Editing a minibinder against a YbjN domain-containing protein

Target, the YbjN domain-containing protein from Arachnia propionica: MTALTAEEFITWANRLAGLPWPMALEEFTAVAVKDFGWDLGNGGKHFIATFSGHVEFVMFSVNDRNEIDDVLFFIARGDPGERENILSLNDLFVAYVSAGTEAWGREVHKKLGKEQSATWKIRDGRILNLERSSKVILFTFYTPQGARYYE

Starting binder: MFLSREEKEKILRRLGLKPENVDFEKAEKIIKEYKKKAKSGKEKSIVKELKKFLFILAAEQGKEELPIYFFN

All structures and binding effects described here are computed predictions, not measurements.

1. How does changing the binder's lysine 48 to methionine affect predicted binding? Result: Predicted binding strength increases, and this variant becomes the baseline. In the binder's third helix, Lys48 forms a salt bridge with target Asp69. Methionine gives that up to lie against target Asp70, Leu72 and Tyr142. A flexible, uncharged side chain probably suits this partly hydrophobic patch better than a charged one.

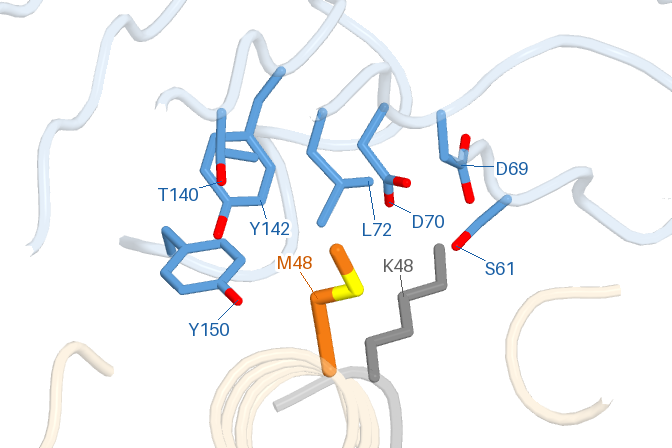
Lysine 48 to methionine, with the old side chain gray, the new one orange and target residues, including Asp69, Asp70, Leu72 and Tyr142, blue. Dashes in these pictures mark polar contacts in a single prediction; the text goes by what most predictions agree on, which may be fewer bonds.

2. Is modelled binding gained or reduced with serine 4 to asparagine, serine 45 to threonine, lysine 52 to arginine and phenylalanine 55 to aspartate? Result: Sharply reduced in the prediction, so the baseline stays. Binder Arg52 keeps most of the lysine's contacts, but Asp55 hardly reaches the target's Met59, Leu72, Phe74 and Leu138, which the phenylalanine covers. A charge beside this hydrophobic surface is a likely cost, though no edit is isolated.

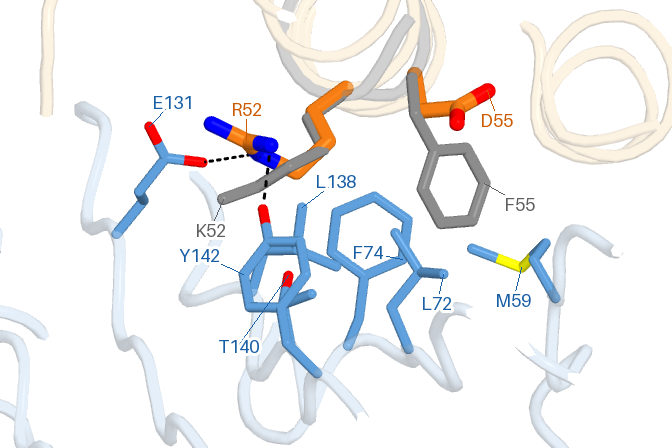
Lysine 52 to arginine and phenylalanine 55 to aspartate, near target Met59, Phe74, Glu131 and Leu138.

3. Is it worth changing lysine 35 to glutamate, phenylalanine 55 to alanine, isoleucine 68 to valine and phenylalanine 71 to tyrosine? Result: Not for binding; little change is expected, and the baseline stays. Binder position 35 has no lasting target contact, while Val68 and Tyr71 keep their predecessors' partners. Ala55 loses most of the ring's packing, so either that ring is dispensable or other changes compensate.

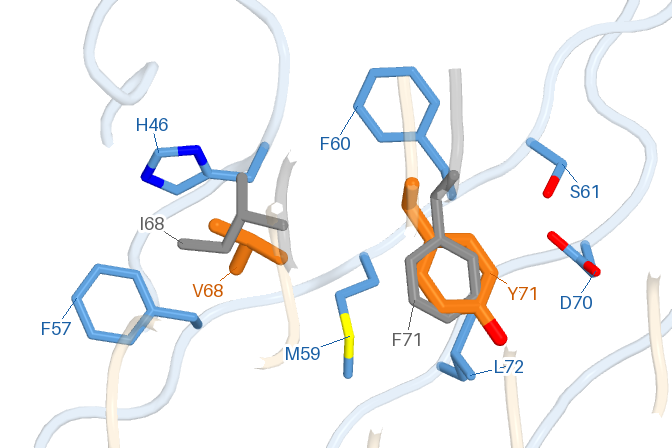
Phenylalanine 71 to tyrosine and isoleucine 68 to valine, near target His46, Phe57, Met59 and Leu72.

4. Would serine 45 to glutamate, isoleucine 56 to leucine, alanine 59 to lysine and isoleucine 68 to leucine give a stronger or weaker predicted binder? Result: Much weaker, as modelled, and the edits are dropped. Binder Glu45 largely loses the serine's contact with target Tyr149 and Tyr150. Binder Lys59 brings a positive charge near target Arg77, whose salt bridge with binder Glu64 disappears. Repulsion and lost packing may both contribute.

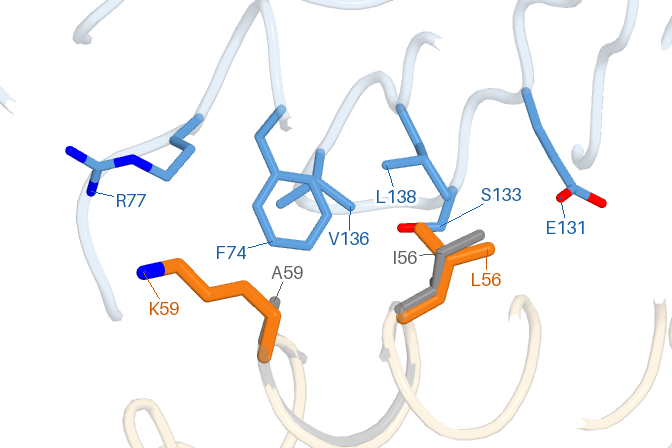
Isoleucine 56 to leucine and alanine 59 to lysine, near target Phe74, Arg77, Val136 and Leu138.

5. Would phenylalanine 2 to lysine, lysine 8 to arginine, glutamate 60 to aspartate and isoleucine 68 to valine be expected to mature affinity? Result: No, they erode predicted affinity and are not kept. Binder Arg8, Asp60 and Val68 retain their target partners. Lys2 still meets target Tyr150 but trades target Thr119 for His109. Losing the aromatic ring in this binder loop is one possible cause.

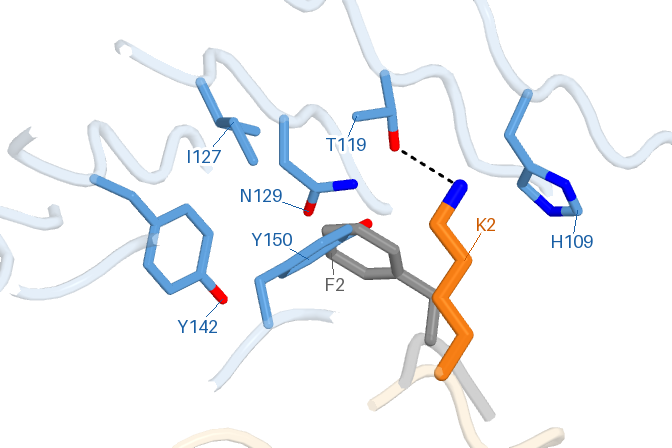
Phenylalanine 2 to lysine, near target His109, Thr119 and Tyr150.

6. Could serine 45 to tyrosine, isoleucine 68 to lysine, phenylalanine 71 to leucine and asparagine 72 to leucine weaken the modelled interaction? Result: Yes, weakening is predicted, so the baseline stands. Binder Lys68 and Leu72 make no stable target contact, and Leu71 leaves target Met59 and Leu72 for Lys45. Binder Tyr45 also loses a hydrogen bond to target Tyr150. Poorer hydrophobic packing by the fourth helix plausibly contributes.

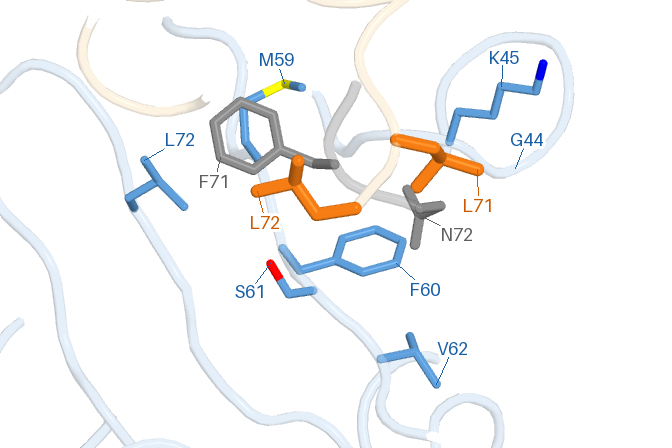
Phenylalanine 71 to leucine and asparagine 72 to leucine, near target Lys45, Met59, Phe60 and Leu72.

7. What does lysine 52 to proline do to computed binding strength? Result: Predicted strength decreases, and the lysine stays. Binder Lys52 forms a salt bridge with target Glu131, hydrogen-bonds to Asn129 and Tyr142, and rests against Leu138 and Thr140. Proline loses the polar bonds and only grazes the surface. Lacking a backbone amide hydrogen, it may also disturb the third helix.

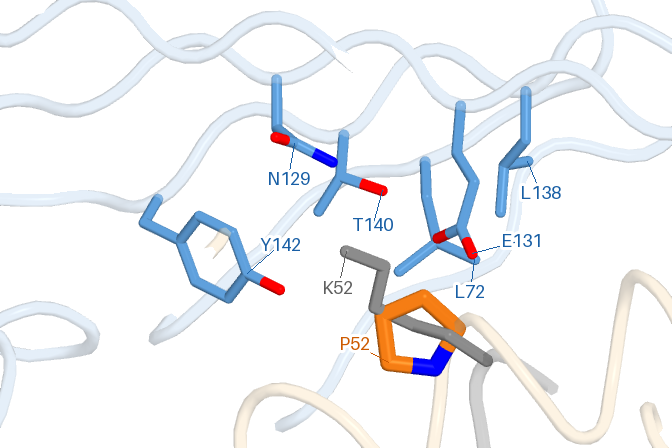
Lysine 52 to proline, near target Asn129, Glu131, Leu138, Thr140 and Tyr142.

8. Does predicted binding rise or fall with phenylalanine 2 to leucine, lysine 8 to tyrosine, isoleucine 56 to glutamate and glutamate 60 to histidine? Result: A steep fall is predicted, and the variant is set aside. Binder Leu2 loses the packing against target Thr119 and Tyr150, and Tyr8 loses the salt bridge to target Glu131. Binder Glu56 takes over position 60's hydrogen bond to target Ser133 but leaves target Leu138. Any of these losses could matter.

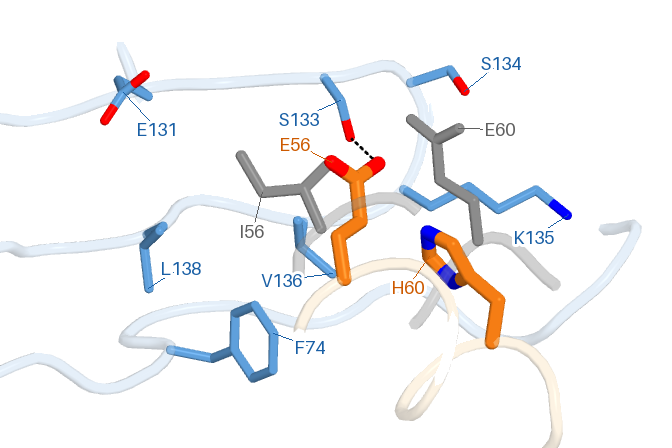
Isoleucine 56 to glutamate and glutamate 60 to histidine, near target Ser133, Lys135, Val136 and Leu138.

9. Are glycine 41 to asparagine, alanine 59 to valine, glutamate 64 to aspartate and isoleucine 68 to proline worth making? Result: Probably, yes. A gain in binding is predicted, and all four enter the baseline. Binder Asn41 hydrogen-bonds to the backbone of target Arg148 and leans on Tyr149. Val59 reaches target Val136 as well as Phe74, and Asp64 keeps the salt bridge to target Arg77. Pro68 holds target Met59 while binder Pro67 picks up target His46 and Phe57. The added contacts may explain the gain, but no edit can be credited alone.

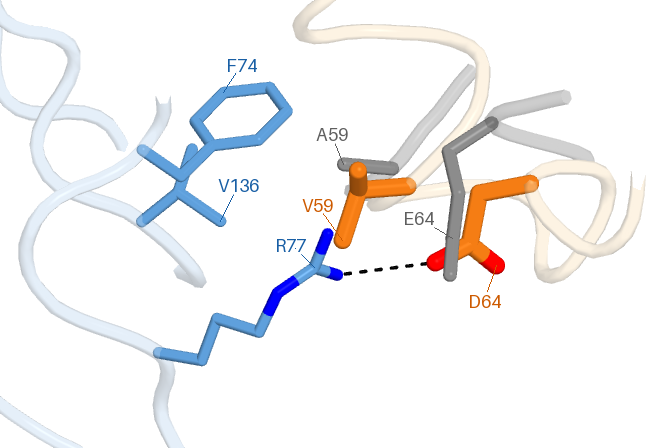
Alanine 59 to valine and glutamate 64 to aspartate, near target Phe74, Arg77 and Val136.

10. With methionine 1 to glycine, lysine 42 to glutamate, phenylalanine 53 to leucine and proline 67 to alanine, is the modelled binder stronger or weaker? Result: Stronger, by prediction, and this becomes the baseline. Binder positions 1, 42 and 53 have little or no target contact before or after, and Ala67 gives up the proline's packing. Elsewhere, binder Phe2, Lys52 and Val59 gain packing against target Asn129, Glu131 and Arg77, respectively. The edited residues' own contacts do not explain the gain.

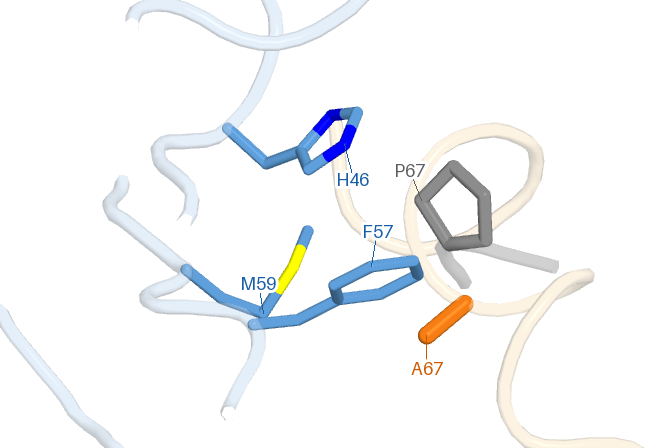
Proline 67 to alanine, near target His46, Phe57 and Met59.

11. Do glutamate 42 to leucine, isoleucine 56 to valine, glutamate 60 to isoleucine and phenylalanine 71 to valine mature computed affinity? Result: No, predicted affinity erodes badly, and the baseline stays. The smaller binder Val56 loses target Phe74 and Leu138, while Val71 loses target Phe60 and Leu72. Ile60 lacks the hydrogen bonds to target Ser133 and Lys135, and binder Phe2 sheds much of its packing. These losses probably add up.

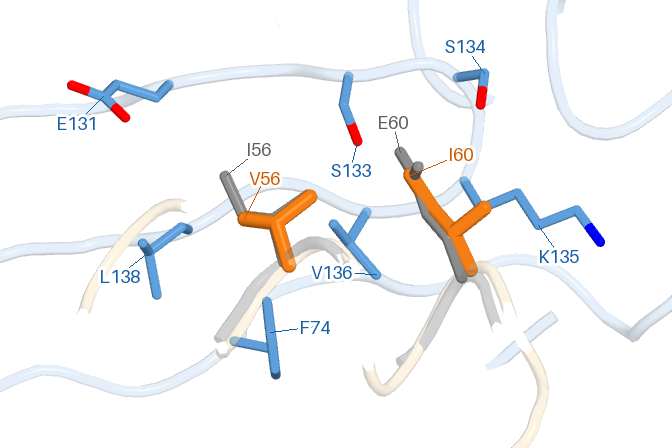
Isoleucine 56 to valine and glutamate 60 to isoleucine, near target Phe74, Ser133, Lys135 and Leu138.

12. Could glycine 1 to methionine weaken the predicted interaction? Result: Unlikely; it is expected to stay similar, and glycine remains. Either residue only brushes the target around Tyr150. This reversal suggests that position 1 contributes little to the gain in variant 10.

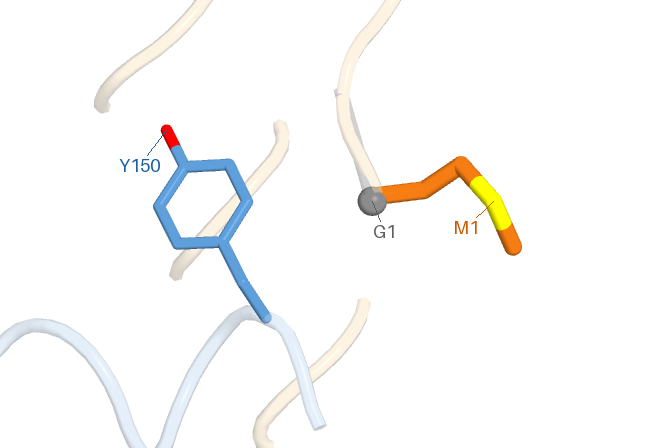
Glycine 1 to methionine, near target Tyr150.

13. What is the predicted impact of phenylalanine 55 to tyrosine, glutamate 60 to isoleucine, phenylalanine 71 to leucine and asparagine 72 to serine? Result: Computed binding strength decreases greatly, and none is kept. Binder Tyr55 loses target Leu72 and Leu138, and Leu71 only skims target Met59. Ile60 and Ser72 both forfeit hydrogen bonds. As in variant 11, binder Glu60 and Phe71 are replaced together, suggesting that at least one of them matters.

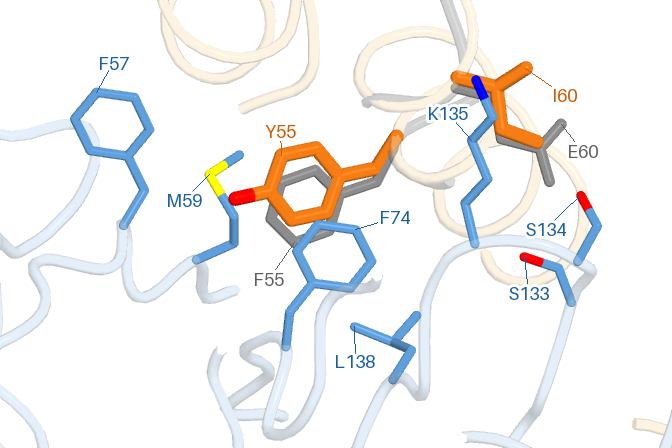
Phenylalanine 55 to tyrosine and glutamate 60 to isoleucine, near target Met59, Phe74, Ser133 and Lys135.

14. Is modelled binding gained or reduced with asparagine 72 to serine alone? Result: Neither; the prediction is about the same, and asparagine stays. The binder's last residue exchanges hydrogen bonds to the backbone of target Lys45 and Phe60 for simple contact with Lys45. Those bonds appear dispensable, which points toward the other edits in variant 13.

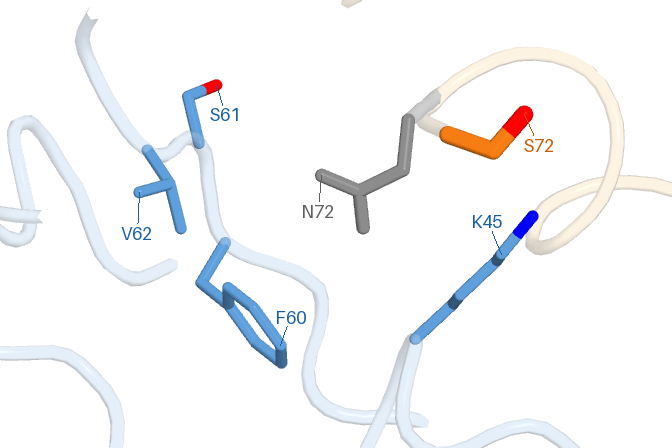
Asparagine 72 to serine, near target Lys45 and Phe60.

15. Is serine 4 to valine worthwhile? Result: Not for binding; no real change is expected, so serine stays. Valine in this binder loop settles against target Lys111, which serine scarcely reaches, while binder Glu60 loses a backbone hydrogen bond with target Lys135. The two changes may be minor, or may cancel.

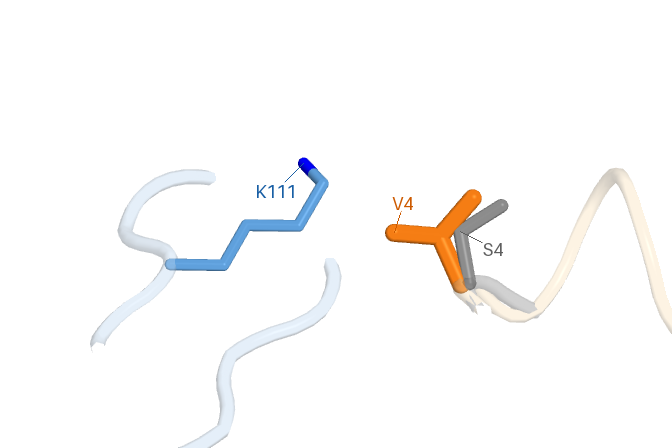
Serine 4 to valine, near target Lys111.

16. Would asparagine 41 to glycine, serine 45 to glycine, methionine 48 to lysine and proline 68 to valine make the predicted binder stronger or weaker? Result: Far weaker, as computed, so the baseline holds. The glycines lose packing against target Tyr149 and Tyr150 and may loosen the third helix, while Val68 loses target Met59. Binder Lys48 gains salt bridges to target Asp69 and Asp70 but leaves Leu72 and Tyr142, an exchange that variant 1 suggests is unfavorable.

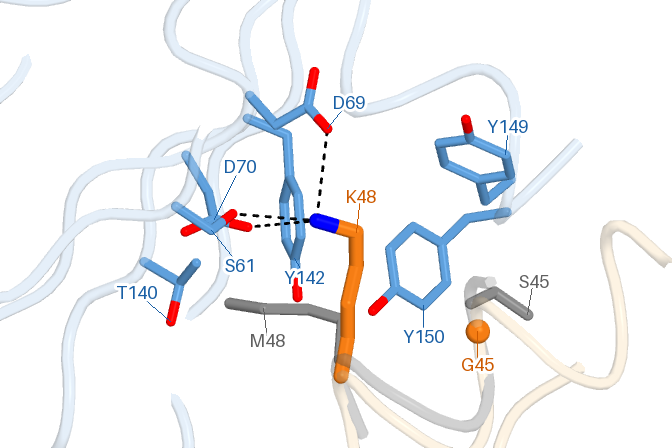
Methionine 48 to lysine and serine 45 to glycine, near target Asp69, Asp70, Tyr142, Tyr149 and Tyr150.

17. Could phenylalanine 55 to tryptophan weaken the modelled interaction? Result: Unlikely; predicted binding stays similar, and phenylalanine is retained. The larger ring keeps the same partners and adds target Phe57 and Phe73, but binder Lys52, Val59 and Glu60 each lose some contact. The site seems to accept extra bulk without rewarding it.

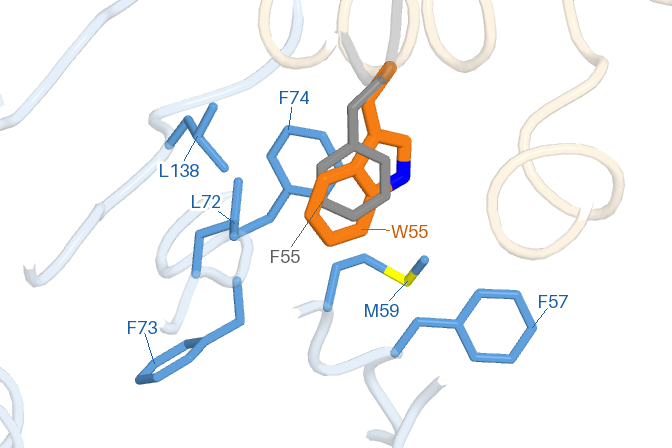
Phenylalanine 55 to tryptophan, near target Phe57, Met59, Leu72, Phe73, Phe74 and Leu138.

The best design is variant 10, which also carries the edits of variants 1 and 9. It is predicted to bind far better than the starting binder, and its interface is modelled with confidence.

Final binder: GFLSREEKEKILRRLGLKPENVDFEKAEKIIKEYKKKAKSNEEKSIVMELKKLLFILAVEQGKDELAPYFFN

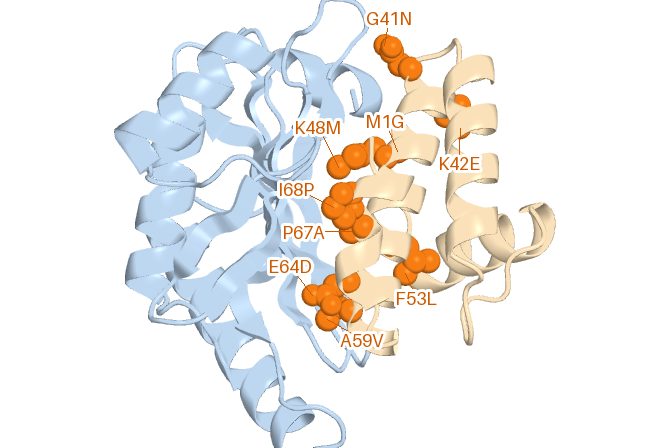
The final complex, with the target pale blue, the binder pale orange and side chains that differ from the start as orange spheres.

What does this target want from a binder? The predictions favor a third helix that lays hydrophobic side chains across the target's strands. The clearest case is binder Met48, which outperforms lysine beside target Leu72 and Tyr142. Binder Phe55, Ile56 and Val59 cover the area around target Phe74, Val136 and Leu138, while Pro68 and Phe71 in the fourth helix meet target Met59. Position 55 has some latitude, accepting tryptophan and, alongside other edits, alanine.

Around this core, the predictions favor matched polar partners: binder Lys8 and Lys52 with target Glu131, binder Glu60 with target Ser133 and Lys135, and an acidic residue at 64 with target Arg77. Binder Phe2, Asn41 and Ser45 cover target Tyr149 and Tyr150. Most of these preferences are inferred from grouped edits, whereas single edits at binder positions 1, 4 and 72 make little difference.

The predictions argue against proline at binder position 52 and lysine at 48. Less certainly, they disfavor acidic residues at 55 or 56, a positive charge at 59, glycine or bulky residues at 45, and the loss of Glu60 or of the aromatic rings at 2 and 71.